# Reshaping a nanobody against ribosomal protein uL29

The target was the bacterial large ribosomal subunit protein uL29: MKVTELRNYTDDELKRLLEEKKRRLMELRFQHAMGQLRNTSLIEETKRDIARVKTILRERELGIRR

The starting binder was a 121-residue nanobody: QVQLVESGGGLVQAGGSLRLSCAASGFTSNNYLLHWYRQAPGKEREWVAAIIAANGETHYADSVKGRFTISRDNAKNTVYLQMNSLKPEDTAVYYCNVLEAKSGGRFEEYWGQGTQVTVSS

Here is the predicted structure of the unmutated complex.
């Protein structure tokens, strides 16, 4: 997901999205361990989305950016 | 037929510990992902922790990280949730949930019936 799109989410929406992305990452890692994940780039894409959400939440917590 | 049975719930004072068990039967391999979820009265079900049975990889929700530990007994088809430093906010029915890998790239999901955890102040 794009950072600009994520910045339109409320804090509550970002927190829910973060937990969903973490759960999704575990499911992708499980599929990969079973040899059943065709598109392995999904793991890295999901990791990047998690990092983006965490960054925005941290910025809002510190009052740096909205 | 896959069946999940949770146990180990009970009443405990704040700061105390409990260990929950999820006994999984009907699996023929370690090809499953096990989640713990919890649901407090009047709230939506909340994801707590997960383990990949085959390799032991774990992950935790931020609200429990550092206090809860998910593990698996190598000799048994049983997954544990060790809950330390319990708070009244941890009061809920705890469910185990399994995502099992099937042939053909399909996955099946199973739920246990839950075990009650009550943390008193």

The site lay along a helical stretch of the target, where the hydrophobic M26, F30 and M34 sat among the charged E19, K22, R23, E27 and R29, with Q36 in a loop just beyond. All three of the nanobody's variable loops (CDR1, CDR2 and CDR3) faced this surface, as did part of its framework. Numbering runs sequentially along each chain and follows no antibody scheme.

All structures and binding outcomes here were computed, and none was measured. A script chose the mutations, and each variant was built on and compared with the incumbent, the best design up to that point.

## 1. N55K and F107I

N55 in CDR2 grazed target A33, while F107 in CDR3 rested against target F30 and Q31. The variant was predicted to bind about as strongly as the starting design, which remained the incumbent. It could not be placed reliably on the target, so no contacts explained the tie.

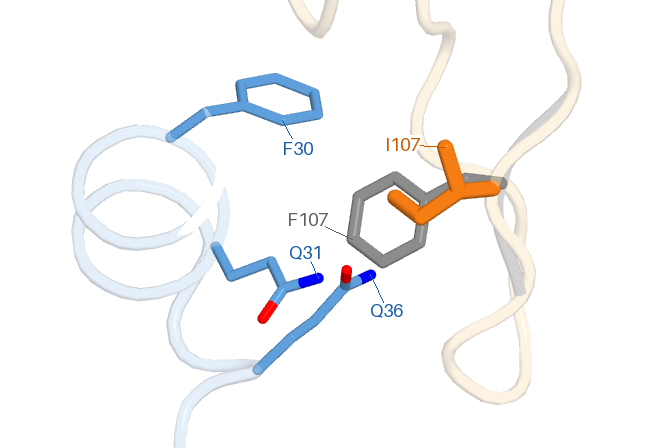
F107I near target F30, Q31 and Q36, with the old side chain gray, the new one orange and target residues blue. Each close-up shows one of several predicted models, with close polar atoms joined by dashes; the text counts only contacts that most of the models share.

## 2. N31D, L99M and F107L

N31 in CDR1 touched target M34. In CDR3, L99 met target F30, and F107 met F30 and Q31. According to the model, these mutations likely had little net effect on binding, and none was kept. D31 and L107 retained the old partners, while M99 switched to target E27. An aromatic ring at 107 seemed dispensable, at least in this combination.

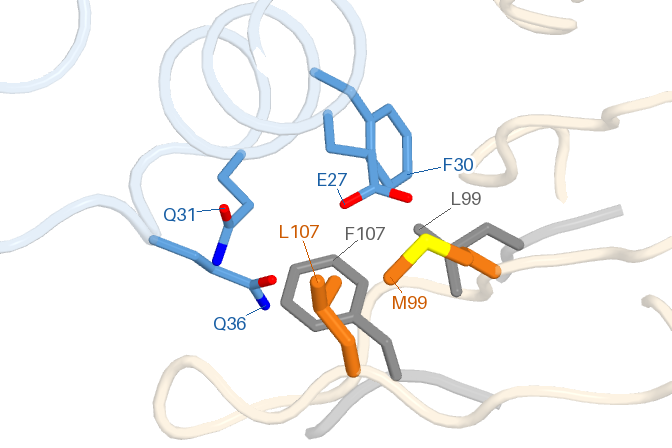
F107L and L99M beside target E27, F30, Q31 and Q36.

## 3. Y32R, L33N and A101F

In CDR1, Y32 skimmed target F30 and L33 nestled among target M26, E27 and F30. A101 in CDR3 touched target M34. Predicted affinity decreased relative to the incumbent, and no dependable bound arrangement emerged. Burying a polar asparagine in place of L33 may have been costly, although either companion mutation could have contributed.

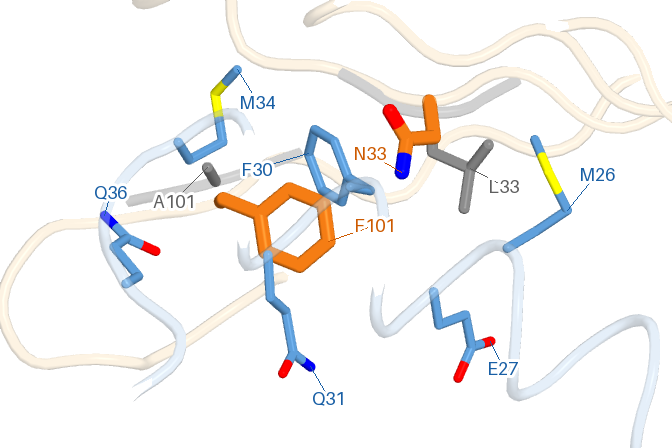
L33N and A101F laid onto the earlier design's pose, near target M26, E27, F30 and M34.

## 4. I52Y and K102F

I52 in CDR2 lay against target M26, R29 and F30, while K102 in CDR3 just reached target Q36. Introducing the pair was expected to lower binding. The variant's position was uncertain, but tyrosine may have been too bulky for the space isoleucine had filled.

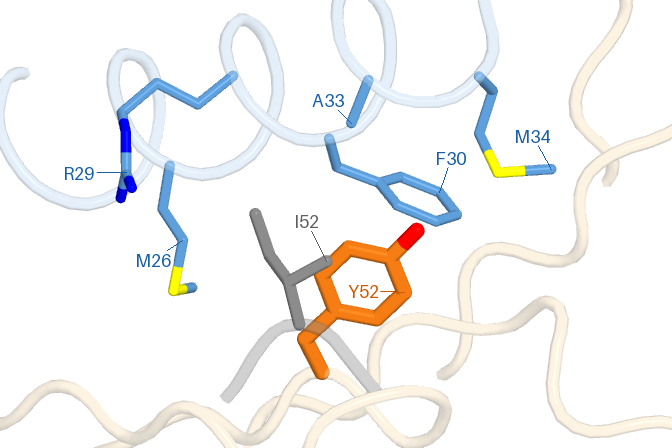
I52Y among target M26, R29, F30, A33 and M34.

## 5. N30L and H35K

In CDR1, N30 had no lasting contact with the target, and H35 brushed target R23 and E27. The modelled grip tightened, and this variant became the incumbent.

K35 formed a salt bridge with target E27 and leaned on target M26, which gained a contact with binder W47 and lost one with I52. L30 still had no steady partner, so the new charge pair was the likelier cause, though neither mutation was tested alone.

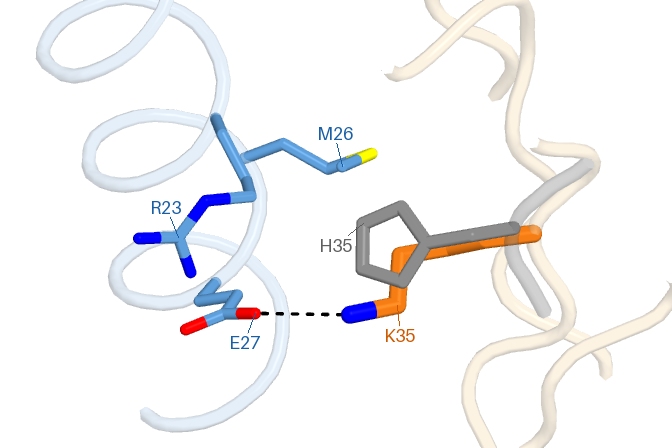
H35K beside target R23, M26 and E27.

## 6. G105Y

G105 in CDR3 made only glancing contact with target Q36. The variant was predicted to bind about as strongly as the incumbent and was set aside. Y105 lay against target Q36 and R38 and made a backbone hydrogen bond to Q36. Contacts at the rim of the site apparently added little, perhaps because water already satisfies such polar groups.

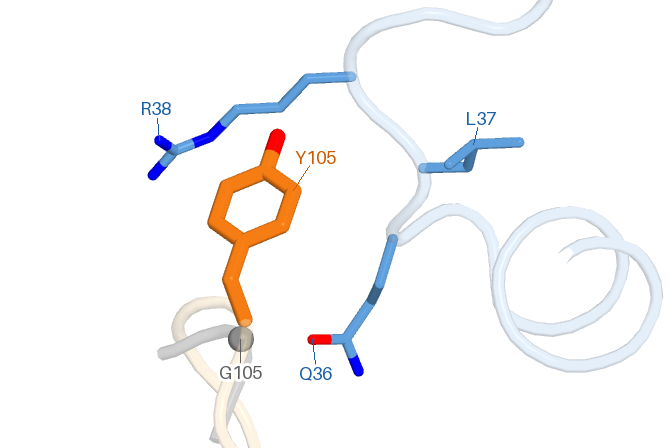
G105Y beside target Q36, L37 and R38.

## 7. I52L

In the incumbent, I52 rested on target F30. By the model's account, this mutation likely diminished binding. L52 still met F30, so the contacts did not explain the loss. Leucine matches isoleucine in size but branches farther from the backbone, which suggests that shape mattered here as well as hydrophobicity.

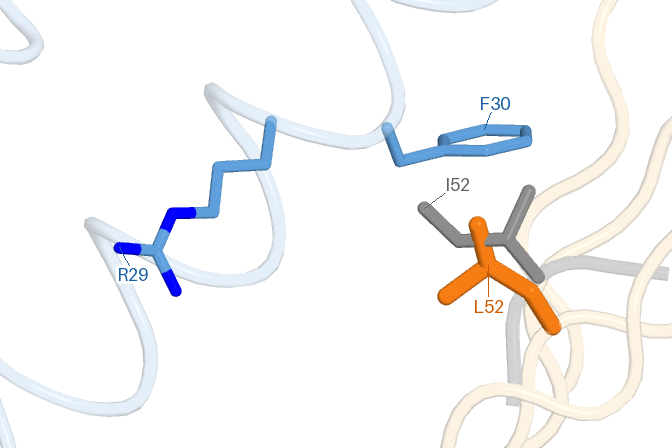
I52L next to target R29 and F30.

## 8. Y32F, A101G and R106E

Y32 grazed target F30, A101 touched target M34, and R106 in CDR3 had no steady partner. Computed affinity fell relative to the incumbent, and the complex could not be modelled with confidence. Glycine may have cost a small hydrophobic contact and made CDR3 floppier, but the other mutations, one a charge reversal, could not be excluded.

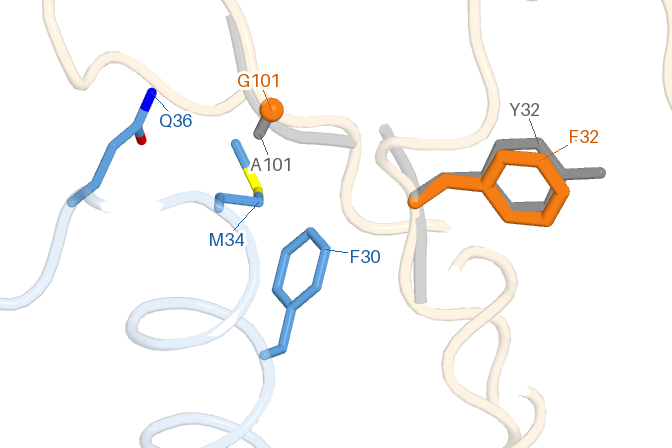
A101G and Y32F near target F30, M34 and Q36.

## 9. L33P and A50V

L33 contacted target M26, E27 and F30, and A50 in CDR2 also touched M26. Introducing these mutations was predicted to lower binding sharply. No trustworthy placement emerged. Proline restricts the backbone and removes its hydrogen-bond donor, so it may have distorted CDR1, while valine may have crowded M26.

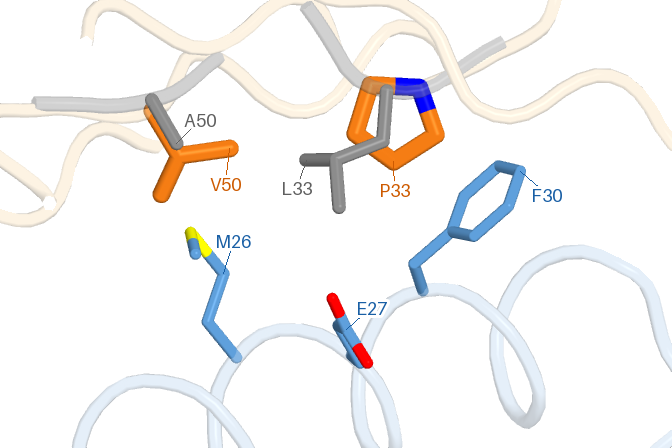
L33P and A50V laid onto the earlier design's pose, with target M26, E27 and F30.

## 10. E57Q and A101G

E57 in CDR2 formed a salt bridge with target R29, and A101 sat against target M34. The predicted grip loosened. Q57 had no stable contact, and G101 only skimmed target F30 and Q36. Either loss could have been responsible. Both variants containing A101G had fared worse, but neither isolated it.

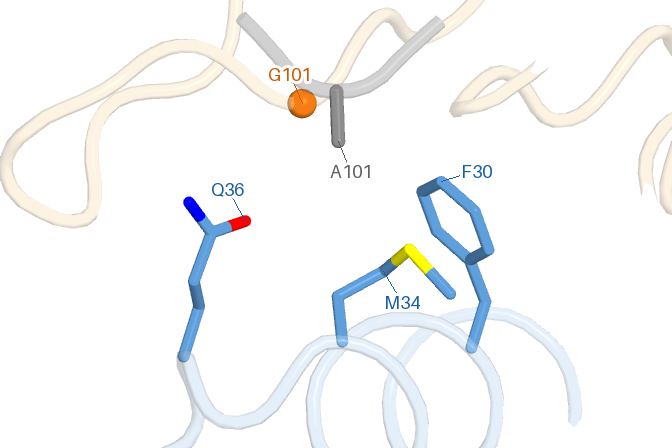
A101G near target F30, M34 and Q36.

## 11. H59Q

H59 in CDR2 leaned on target M26. The variant was predicted to bind more strongly and became the incumbent, carrying N30L and H35K forward.

Q59 reached target K22 as well as M26, and binder Y60 gained a backbone hydrogen bond to K22. Binder I52 regained target M26 and R29, while K35 and W47 let go of M26. The flexible glutamine probably let CDR2 settle more snugly against the helix.

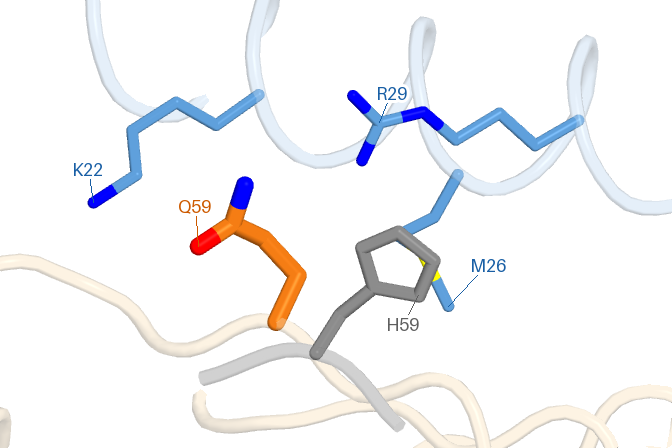
H59Q beside target K22, M26 and R29.

## 12. Y32D and F107T

Y32 brushed target F30, while F107 now covered target F30, Q31 and Q36. The model indicated that the pair likely diminished binding. D32 still brushed F30 and binder K102 gained a backbone hydrogen bond to Q36, but T107 held no steady contact. Threonine was plausibly too small and polar to cover F30, though Y32D may have shared the blame.

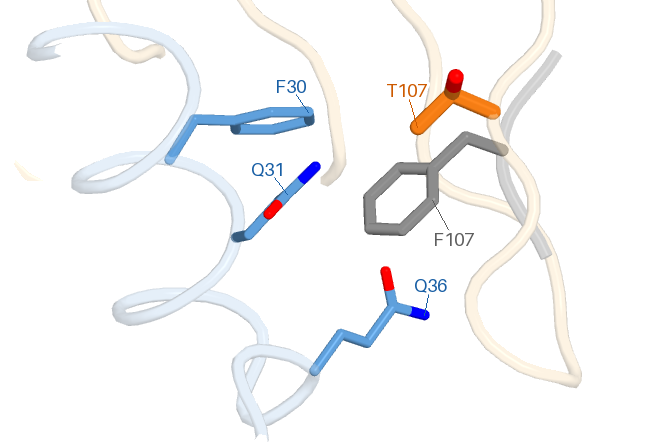
F107T near target F30, Q31 and Q36.

## 13. L33T, I52Q and F107L

All three original residues touched target F30, and L33 and I52 also flanked target M26. Predicted affinity dropped far below the incumbent's, with no reliable bound structure. Since F107L had been tolerated in variant 2, suspicion fell on the two polar replacements facing the hydrophobic patch.

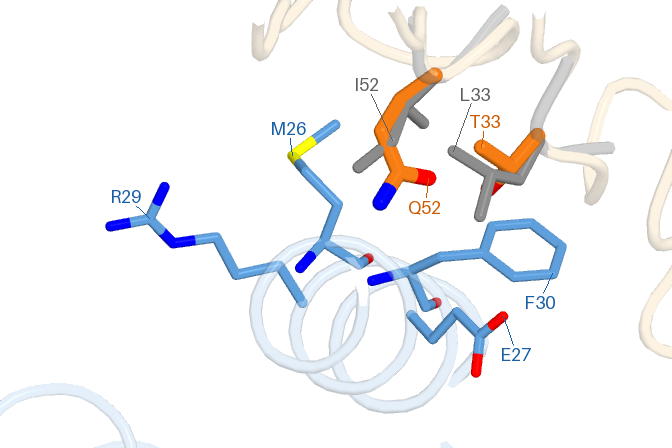
I52Q and L33T laid onto the earlier design's pose, with target M26, E27, R29 and F30.

## 14. Y32V and L99P

Y32 lay at the edge of target F30, and L99 pressed against it. Introducing both mutations was expected to lower binding greatly. The model could not position this variant with confidence. Proline may have bent the base of CDR3 besides removing the leucine contact, although its effect was not separated from that of Y32V.

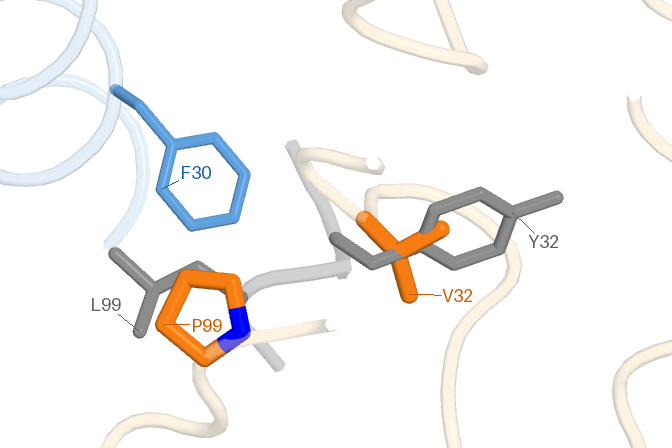
L99P and Y32V around target F30.

## 15. N31I, Q59M and F107T

N31 met target M34, Q59 met target K22 and M26, and F107 met target F30, Q31 and Q36. The computed grip loosened markedly.

M59 kept both partners and added target L25, but I31 made only faint contacts and T107 moved to M34. Binder K35 and W47 regained M26, while the K35 salt bridge and L33 contact with target E27 vanished, as did binder Y37's contact with target R23. The interface seemed to have shifted, perhaps partly because T107 again left F30.

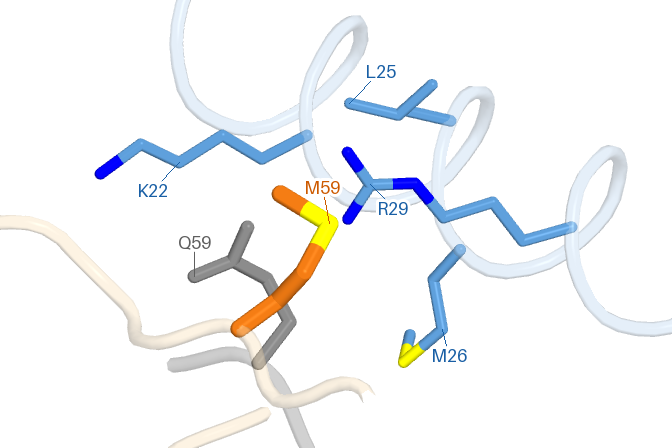
Q59M beside target K22, L25, M26 and R29.

## 16. K35H, T58S and Q59E

K35 bridged to target E27 but sat near the similarly charged target R23. T58 in CDR2 grazed target M26, and Q59 touched target K22 and M26. The variant was predicted to bind more strongly and became the incumbent.

The restored H35 rested against R23, while S58 and E59 kept the old contacts. Binder K65 came close to K22, another pairing of positive charges. Relief of repulsion at R23 and a negative charge near K22 may both have helped, although E59 showed no salt bridge.

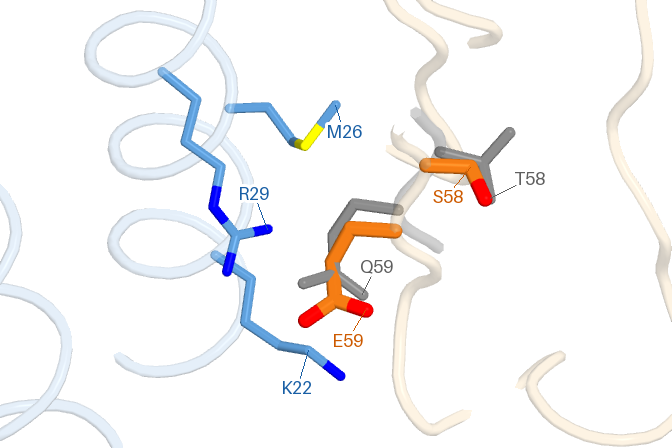
Q59E and T58S near target K22, M26 and R29.

## 17. E59H

E59 lay along target K22 and M26. From what the model said, returning to histidine likely diminished binding by a wide margin. H59 touched only M26, binder Y60 lost its hydrogen bond to K22, and I52 lost target R29. Regaining binder E57's salt bridge with R29 and parting K65 from K22 did not compensate. Like variant 11, this suggested that engaging K22 mattered.

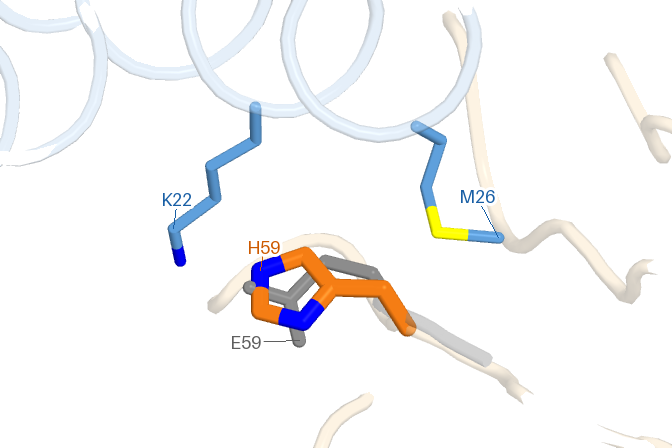
E59H beside target K22 and M26.

## 18. H35Q, A50M and G105Y

H35 touched target R23, A50 touched target M26, and G105 skimmed target Q36. Predicted affinity decreased steeply relative to the incumbent.

Q35 only brushed target R23 and E27, M50 reached R23 and M26, and Y105 repeated its earlier contacts. Binder N31, L33 and W47 lost target M34, M26 and K22, respectively. G105Y alone had been neutral, so a methionine wedging the surfaces apart or the loss of H35 seemed likelier causes.

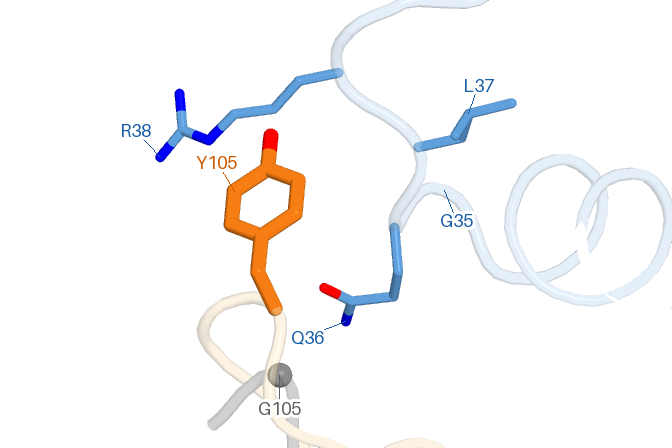
G105Y beside target G35, Q36, L37 and R38.

## The final design and what the target wants

The best design overall was variant 16: QVQLVESGGGLVQAGGSLRLSCAASGFTSLNYLLHWYRQAPGKEREWVAAIIAANGESEYADSVKGRFTISRDNAKNTVYLQMNSLKPEDTAVYYCNVLEAKSGGRFEEYWGQGTQVTVSS

It carried N30L, T58S and H59E, with position 35 back at histidine. It was predicted to bind far better than the starting design, with moderate confidence in the modelled interface. Neither N30L nor T58S was tested alone.

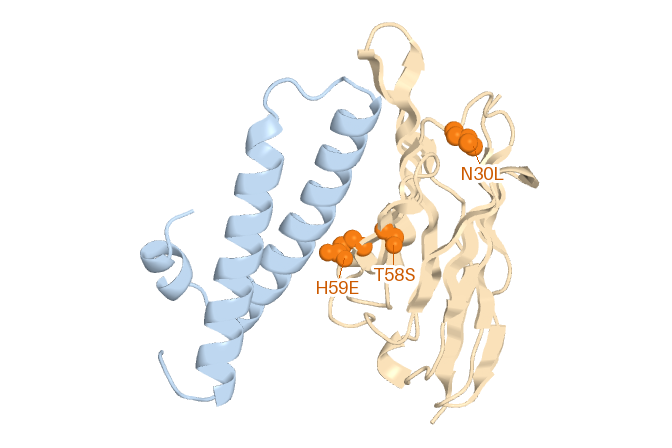
The final complex, with the target pale blue, the binder pale orange and the side chains that differ from the start as orange spheres.

The predictions favored hydrophobic cover for target M26, F30 and M34, supplied by binder L33, A50, I52, L99, A101 and F107. Fit appeared strict at 52, where even leucine fared worse. Position 107 accepted leucine or isoleucine, and 99 accepted methionine, in combinations that tied. Alanine remained the safest choice at 50 and 101, though both were changed only alongside other positions.

The clearest predicted gain came at binder position 59, where glutamine or glutamate reached target K22 and was accompanied by a backbone hydrogen bond from Y60. At 35, histidine against target R23 and lysine paired with target E27 each appeared in an improved design.

The predictions argued against polar replacements at binder positions 33, 52 and 107, proline at 33 or 99, and extra bulk at 50 or 52, mostly on evidence from combined mutations. Added contacts around target Q36 brought no predicted benefit. What they favored was a closely fitted hydrophobic centre over target M26 and F30, with a flexible polar or acidic side chain beside K22.